Mutating a nanobody against a bacterial DUF4177 domain-containing protein

The target, a bacterial DUF4177 domain-containing protein: MKWEYKTIKLRATGFIGGKLDEVQFDRMMNDLGLQGWELTAAFDTNEAYGNTRDVVAIFKRPMG

The starting binder, a nanobody (VHH): QLQLVETGGGLVKPGGSLRLSCVVSGFTEDIYKLAWVRQAPGKELEWVSSIYVFVDLAYYEDSVKGRFTISTDNAKNTLYLQMSSLKPEDTAVYYCARGLGGDSRDVSLYSHWGQGTQVTVSS

A model of the two together, with the target as the first chain:
């Protein structure tokens, strides 16, 4: 089985002051799921003293 | 109370370029997907491109790939479509629309629409 990977970096702020929350994240993941993408990893990028700066999500899907 | 207003349409010759803008205003807590959808004279609505506002993840209809670029400026509440290498078959009214989720290609899954801006590609 060969895999295609897609990495996305998430912004905290959308339009009209909207914030990325679990509802918006789920909606996006479900849209990607319709295209065959499966979430395989998610992690933050730490700054000093453990503060987070970005959230990264990695998806995979079969290539064939 | 959510409003989308398109600008930037016009008449261009084949091979030319245009940049469309869509300014989004009003109150909503759940804008996560925006799209450009077009309607050529006498044709049905055709999805062109969509983007998720919390990521730079964009999708394009096959006939515009490599020629059109969708983008956002979240600080300005503005969606863009940069069009290049324009062809007569790109002639249409271009609408900005808010997505409800699901298949981006399914135009019935968009809830709020702008008034449209006319793009005419002609010699």
């Amino acid at each position: 089985m060969k895999w295609e990977y897609k990495t996305i970096k998430l912004r905290a702020t959308g339009f009209i002051g909207g914030k990325l929350d679990e509802v918006q994240f789920d909606r996006m993941m479900n849209d990607l799921g319709l295209q065959g993408w499966e979430l395989t990893a998610a992690f933050d990028t730490n700054e000093a003293y453990g503060n987070t700066r970005d959230v990264v999500a990695i998806f995979k899907r079969p290539m064939g | 109370q959510l409003q989308l207003v398109e600008t930037g349409g016009g008449l261009v010759k084949p091979g030319g370029s245009l940049r469309l803008s869509c300014v989004v205003s009003g109150f909503t807590e759940d804008i996560y997907k925006l799209a450009w959808v077009r309607q050529a004279p006498g044709k049905e609505l055709e999805w062109v491109s969509s983007i998720y506002v919390f990521v730079d993840l964009a999708y394009y209809e096959d006939s515009v790939k490599g020629r059109f670029t969708i983008s956002t400026d979240n600080a300005k509440n503005t969606l863009y479509l940069q069009m290049s290498s324009l062809k007569p078959e790109d002639t249409a009214v271009y609408y900005c629309a808010r997505g409800l989720g699901g298949d981006s290609r399914d135009v019935s899954l968009y809830s709020h629409w702008g008034q449209g801006t006319q793009v005419t590609v002609s010699s």

Residues are numbered sequentially along each chain, not by an antibody scheme. Every structure and outcome here is a computed prediction, and no binding has been measured.

The site on the target has a strand carrying Ile8 and Leu10, a glycine-rich loop from Arg11 to Leu20, and a helical face from Gln24 to Gln35. In the starting design, binder Val24, Ile31, Leu34, Val53, Thr72, Asn74 and Asn77 gather around target Phe15, while binder Phe54 lies along the loop. On the helix, target Asp31 meets binder Tyr32, Lys33, Tyr52 and Gly102. All mutations are in the binder, and each design is compared with its parent, the best design so far.

What does p.Phe54Asn/p.Asp56Asn do in CDR2?

The design ranks worse than the parent. Binder Phe54 makes a backbone hydrogen bond with target Arg11 and packs along the loop, while binder Asp56 forms a salt bridge with the same arginine. The asparagines remove both a ring and a charge, and with no reliable pose for the mutant, neither loss can be singled out.

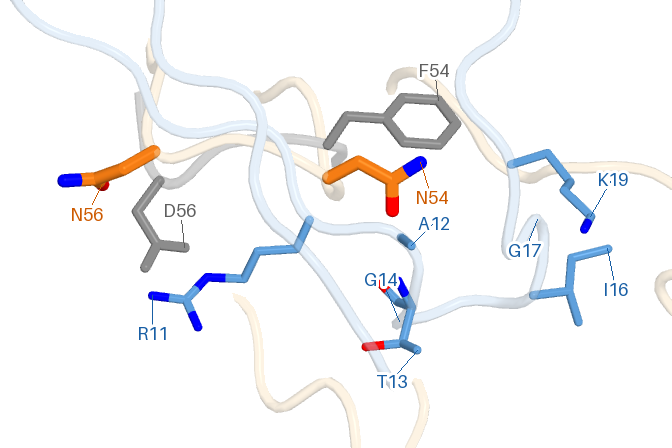
p.Phe54Asn/p.Asp56Asn, with old side chains gray, new ones orange, and target residues, including Arg11, Thr13 and Lys19, blue. Only one of the repeated predictions is pictured each time, with dashes for its possible hydrogen bonds; the text counts only contacts that most of the models share.

How does p.Asp30Leu fare in CDR1?

It underperforms in silico. Binder Asp30 only grazes target Gln24 and Arg27, and the leucine version cannot be placed with confidence. A hydrophobic side chain may suit these polar neighbors less well than an acid, though such faint contacts explain little.

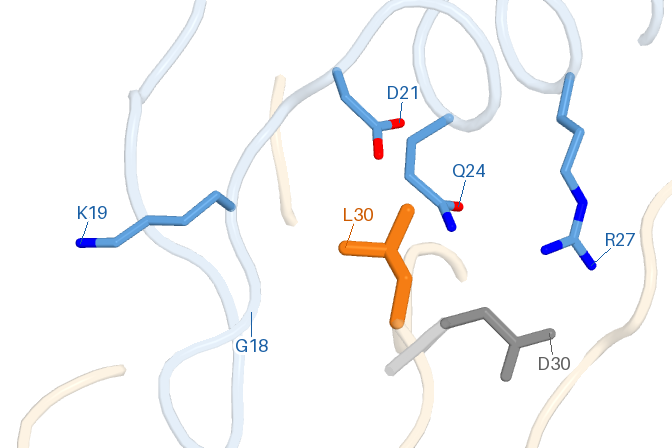
p.Asp30Leu laid onto the parent's pose, with target Asp21, Gln24 and Arg27.

What comes of p.Glu29Leu/p.Phe54Asp?

This pair is inferior by the score. Binder Glu29 in CDR1 hardly reaches target Gln24, whereas binder Phe54 covers much of the target loop. The mutant finds no dependable pose. A charge in place of the ring could be costly, but the leucine may contribute too.

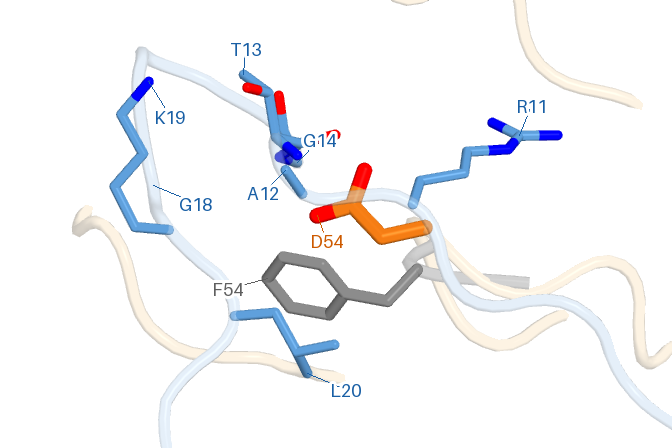
p.Phe54Asp overlaid on the parent's pose, with target Arg11, Gly14 and Leu20.

What about p.Phe54Asn alone?

It is expected to hurt. The parent's ring rests on target Ala12 to Gly14, Gly18 to Leu20, and Gln24, and with asparagine the pose becomes uncertain. Glycines leave backbone exposed for a flat ring to lie on, and a small polar amide probably covers that surface poorly.

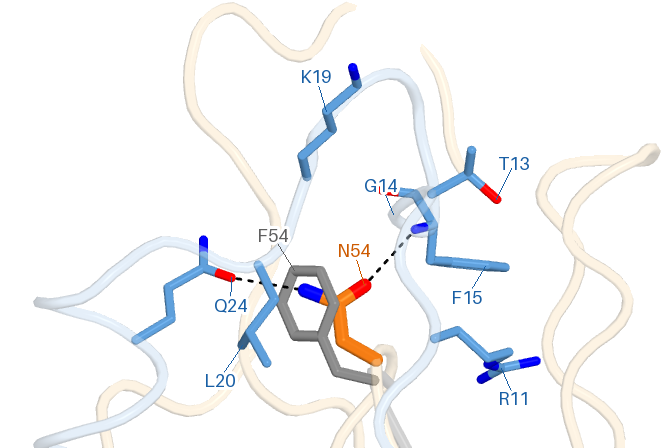
p.Phe54Asn among target Arg11, Gly14, Phe15 and Leu20.

How does p.Ile31Phe compare with the parent?

It ranks worse. Binder Ile31 in CDR1 sits against target Phe15, and no trustworthy complex emerges for the mutant. Aromatic rings can pack well together, but several binder residues already surround this one, so there may be no room for more bulk.

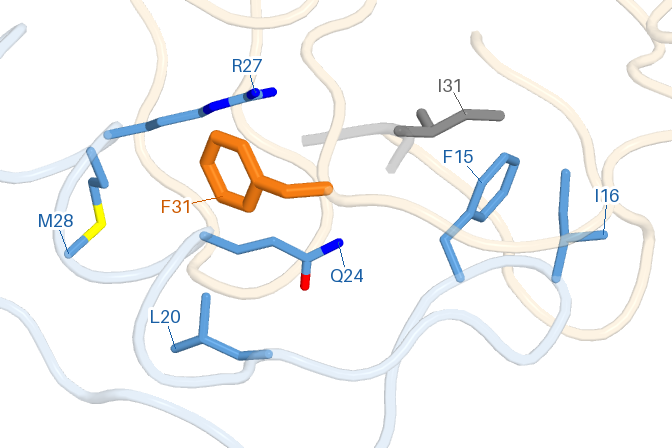
p.Ile31Phe beside target Phe15, Ile16 and Leu20.

Where does p.Lys33Tyr/p.Phe54Asp land?

The design underperforms in silico. It gives up the charge that pairs CDR1 Lys33 with target Asp31, along with the ring that covers the target loop. Either loss could matter, and the mutant's placement is too uncertain to tell them apart.

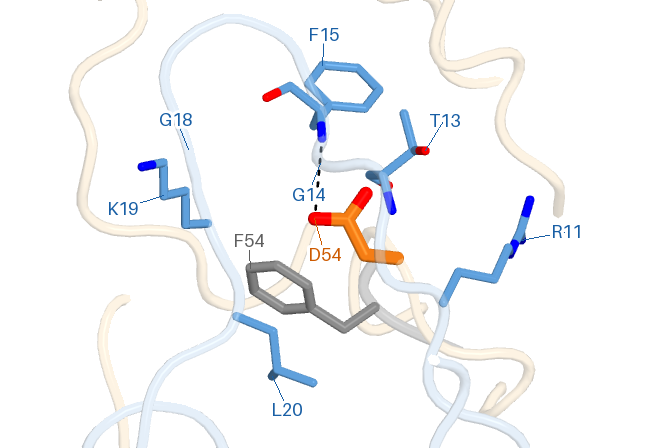
p.Phe54Asp with target Arg11, Phe15, Gly18 and Leu20.

What is the effect of p.Ile31Trp/p.Tyr52His?

It is inferior by the score. In the parent, Ile31 touches target Phe15, while CDR2 Tyr52 packs against target Met28 and Asp31 and hydrogen bonds to the latter. Tryptophan may crowd its site and the shorter histidine may fall short of the helix, but there is no firm pose to check either idea.

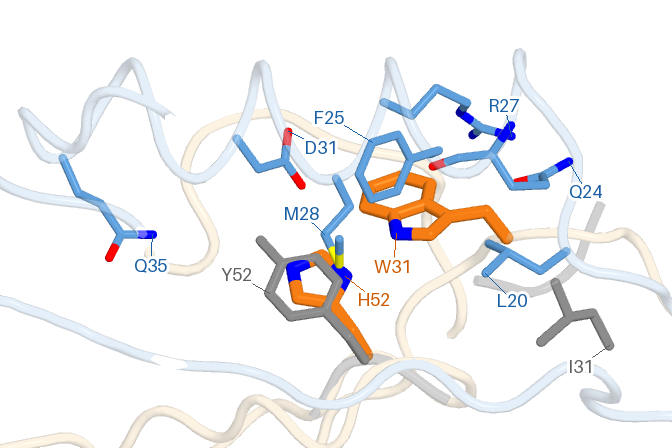
p.Ile31Trp/p.Tyr52His laid onto the parent's pose, with target Gln24, Met28 and Asp31.

What does p.Leu100Ile/p.Asp103Met do in CDR3?

It outperforms the parent in silico, and both mutations are carried forward. The backbone hydrogen bond from binder Leu100 to target Arg27 gives way to a light touch, and binder Met103 skims target Leu34 much as the aspartate does. Elsewhere, binder Tyr32 gains packing with target Gln24 and Met28, while binder Val55 leaves that methionine and binder Thr72 loses its hydrogen bond to target Arg11. The benefit may come indirectly from a closer fit on the helix, and neither mutation can claim it alone.

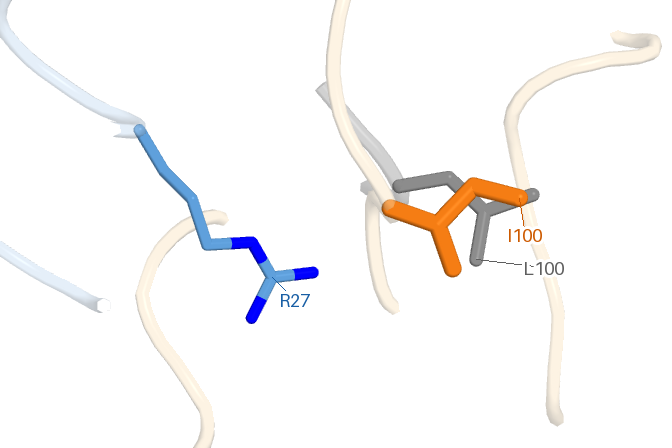
p.Leu100Ile next to target Arg27.

How does p.Phe54Asn fare on this new parent?

It ranks far worse. Binder Asn54 keeps the backbone hydrogen bond with target Arg11, but its packing shrinks to target Gly14. Binder Val53 also loses its backbone bond to that arginine, and binder Tyr32 stops packing against target Met28 and Asp31. New contacts, such as binder Phe27 with target Ile16, do not compensate. Since the backbone bond at position 54 survives, the ring's broad coverage appears to be what counts.

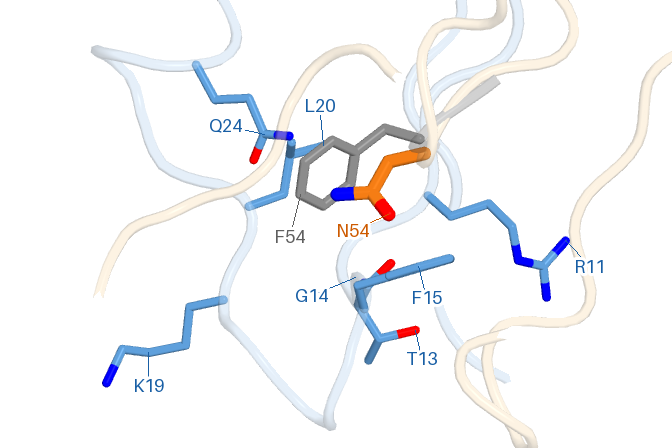
p.Phe54Asn with target Arg11, Thr13, Gly14 and Gln24.

What comes of p.Ile31Val/p.Phe54Ile?

The pair is expected to hurt greatly. Both positions stay hydrophobic, but valine offers less surface to target Phe15, and branched isoleucine lacks the flat face that the parent lays on the target loop. No convincing pose results. Hydrophobicity alone seems insufficient at one or both positions.

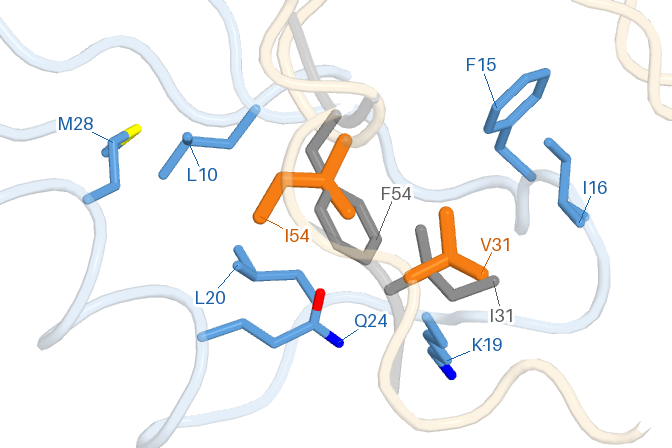
p.Ile31Val/p.Phe54Ile near target Leu10, Phe15, Leu20 and Met28.

What about p.Lys33Tyr alone?

It is far inferior by the score. The salt bridge to target Asp31 disappears, and the tyrosine finds no lasting partner. Neighboring binder Tyr32 loses its hydrogen bond to that aspartate and its packing with target Arg27 and Met28. Although CDR2 gains contacts with target Lys9, Gly14 and Met28, the lysine seems to be needed to hold CDR1 against the helix.

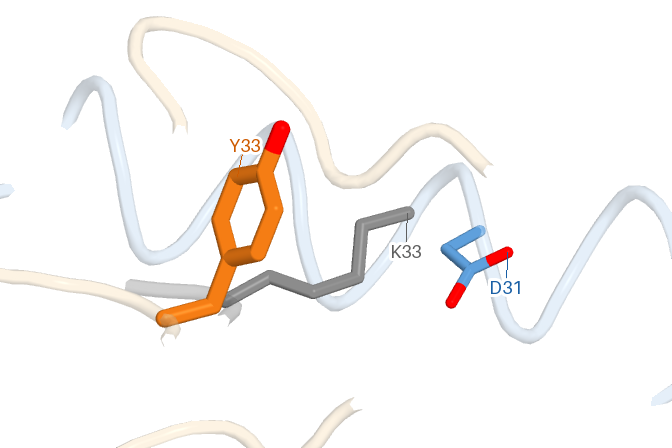
p.Lys33Tyr with target Asp31.

And p.Phe54Asp by itself?

It underperforms heavily in silico. The parent's extensive loop contacts give way to a complex that cannot be modelled reliably. Aspartate is small, like asparagine, and its charge is costly to shield from water, which probably makes it a poor match for this patch.

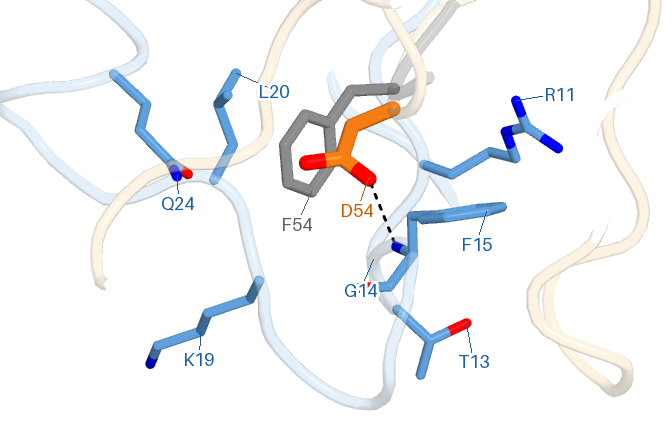
p.Phe54Asp among target Arg11, Gly14, Lys19 and Leu20.

Where does p.Phe54Asn/p.Gly102Pro land?

This design ranks far worse. In the parent, the backbone of CDR3 Gly102 hydrogen bonds to target Asp31. Proline restricts the backbone and has no amide hydrogen to donate, so it could disturb that bond. However, the pose is unresolved and p.Phe54Asn is very costly alone, leaving the proline's own effect unknown.

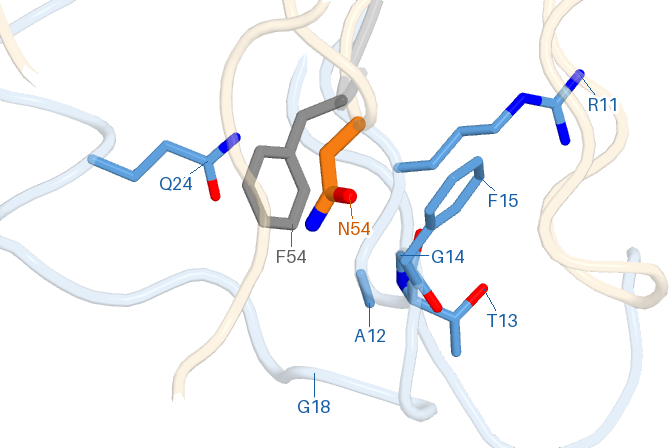
p.Phe54Asn beside target Arg11 through Phe15, Gly18 and Gln24.

What is the effect of p.Phe27Val in CDR1?

It is superior by the score and joins the two CDR3 mutations in the parent. Neither phenylalanine nor valine holds a steady contact with the target here. Next door, however, binder Thr28 gains a hydrogen bond to the backbone of target Ile16, and binder Glu29 settles against target Gly17. Binder Tyr32, Phe54 and Val55 lose packing with target Gln24, Ala12 and Ile8, respectively. The smaller side chain may let CDR1 shift toward the target loop.

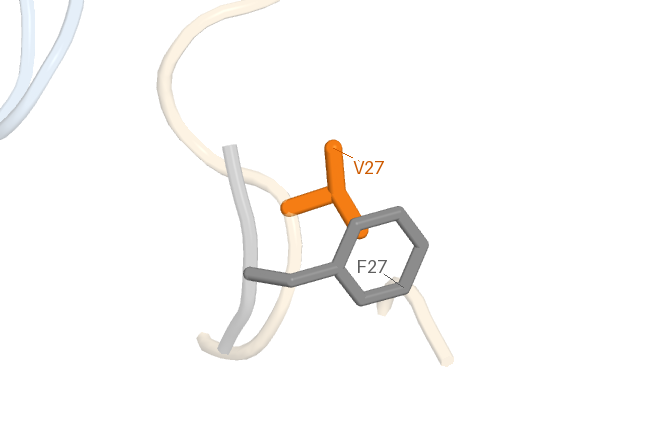
p.Phe27Val, with no target residue near enough to draw.

How does p.Tyr32His compare with the parent?

It is expected to hurt substantially. Binder Tyr32 in CDR1 spans target Arg27, Met28 and Asp31 and hydrogen bonds to the aspartate, whereas histidine keeps only the arginine contact. Histidine is also aromatic and polar, but it apparently lacks the necessary reach. A new contact between binder Val55 and target Lys9 does not offset the loss.

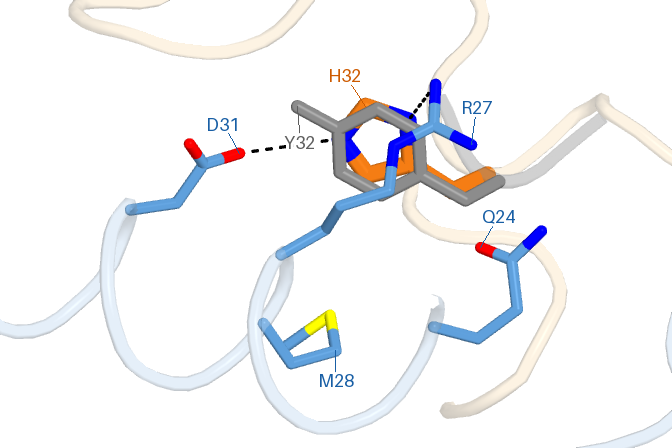
p.Tyr32His with target Gln24, Arg27, Met28 and Asp31.

What does p.Tyr59Ser do in CDR2?

The design is far inferior by the score. Binder Tyr59 both packs against target Gln35 and hydrogen bonds to it, while serine scarcely reaches it. Binder Val55 and Leu57 gain some packing, but binder Glu29 leaves target Gly17, and the backbone bonds from binder Asp30 and Val53 to target Arg27 and Arg11 vanish. A hydroxyl seems to be useful here when a long side chain delivers it.

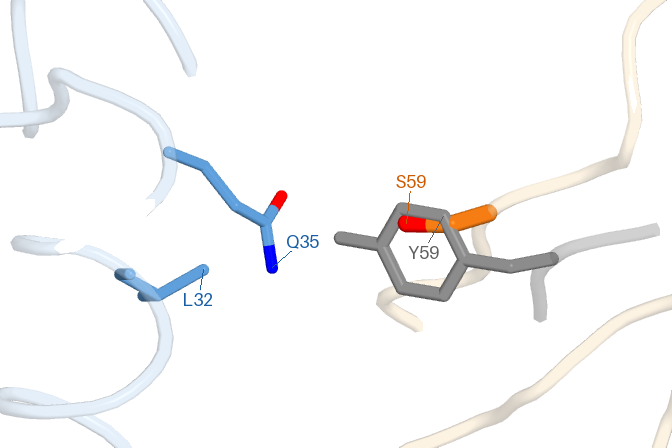
p.Tyr59Ser near target Leu32 and Gln35.

What comes of p.Glu29Val/p.Gly102Tyr?

It underperforms in silico by a wide margin. Binder Val29 loses the contact with target Gly17. Binder Tyr102 lies against target Arg27, Asn30 and Leu34 but lacks the glycine's backbone bond to target Asp31, and binder Tyr32 loses its own bond to that aspartate. Binder Asp30 trades a hydrogen bond with target Arg27 for one with target Gln24. The added packing may not repay the disruption around the target aspartate, though the two mutations cannot be separated.

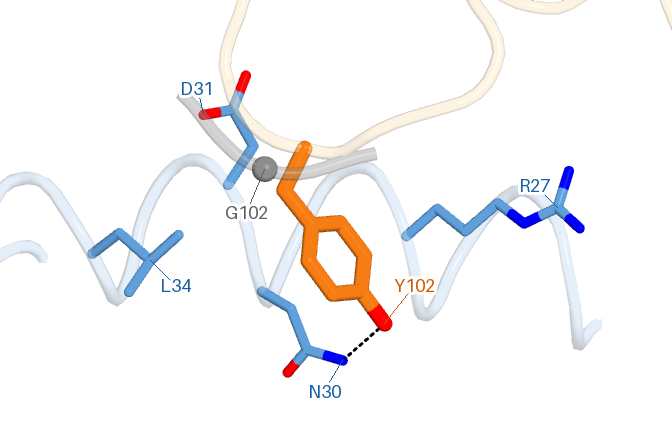
p.Gly102Tyr with target Arg27, Asn30, Asp31 and Leu34.

How does p.Glu29Leu/p.Asp56Asn fare?

It ranks far worse. In the parent, Glu29 rests on target Gly17 and Asp56 pairs with target Arg11. With both binder acids replaced, no credible pose is found. Losing the salt bridge is a plausible cause, but neither mutation is tested alone.

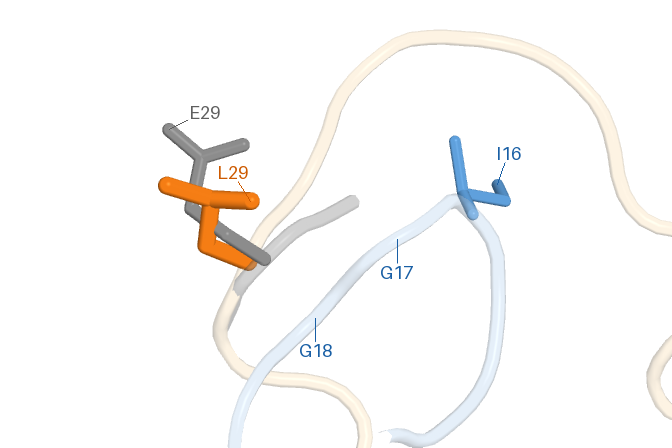
p.Glu29Leu beside target Ile16, Gly17 and Gly18.

The best design overall carries p.Phe27Val/p.Leu100Ile/p.Asp103Met. It ranks far better than the start, and its interface is predicted with moderate confidence.

Its sequence is: QLQLVETGGGLVKPGGSLRLSCVVSGVTEDIYKLAWVRQAPGKELEWVSSIYVFVDLAYYEDSVKGRFTISTDNAKNTLYLQMSSLKPEDTAVYYCARGIGGMSRDVSLYSHWGQGTQVTVSS

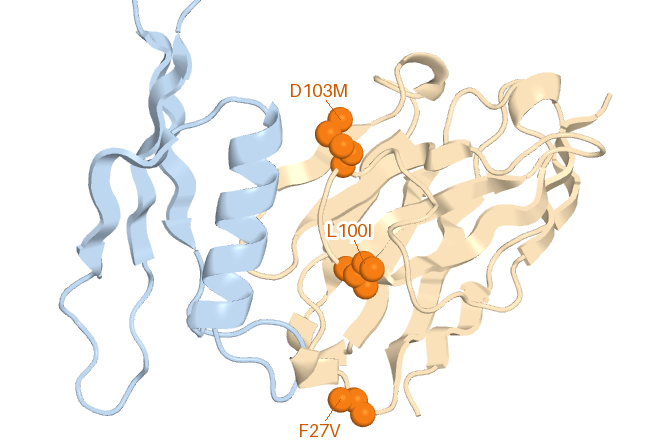
The whole final complex, target pale blue and binder pale orange, with the side chains changed by p.Phe27Val/p.Leu100Ile/p.Asp103Met as orange spheres.

What does this target want from a binder?

On the target's glycine-rich loop, the predictions favor a broad, nonpolar ring at binder position 54, where phenylalanine outranks both asparagine and aspartate. Beside target Phe15, they prefer the aliphatic binder Ile31 to a bulkier phenylalanine. On the helix, they favor a positive charge and hydrogen bond donors around target Asp31, especially binder Lys33 and Tyr32, along with the long reach of binder Tyr59 to target Gln35. Binder Asp30 is preferred to leucine. Binder Glu29, Tyr52, Asp56 and Gly102 also look worth keeping, although their evidence comes only from paired mutations.

The predicted gains lie at the margins of the interface, with binder Val27 and the pair Ile100 and Met103, which make little direct contact and may work by adjusting nearby loops. What the predictions argue against is shrinking the aromatic anchors, crowding target Phe15, or giving up the polar network around target Asp31 for extra bulk.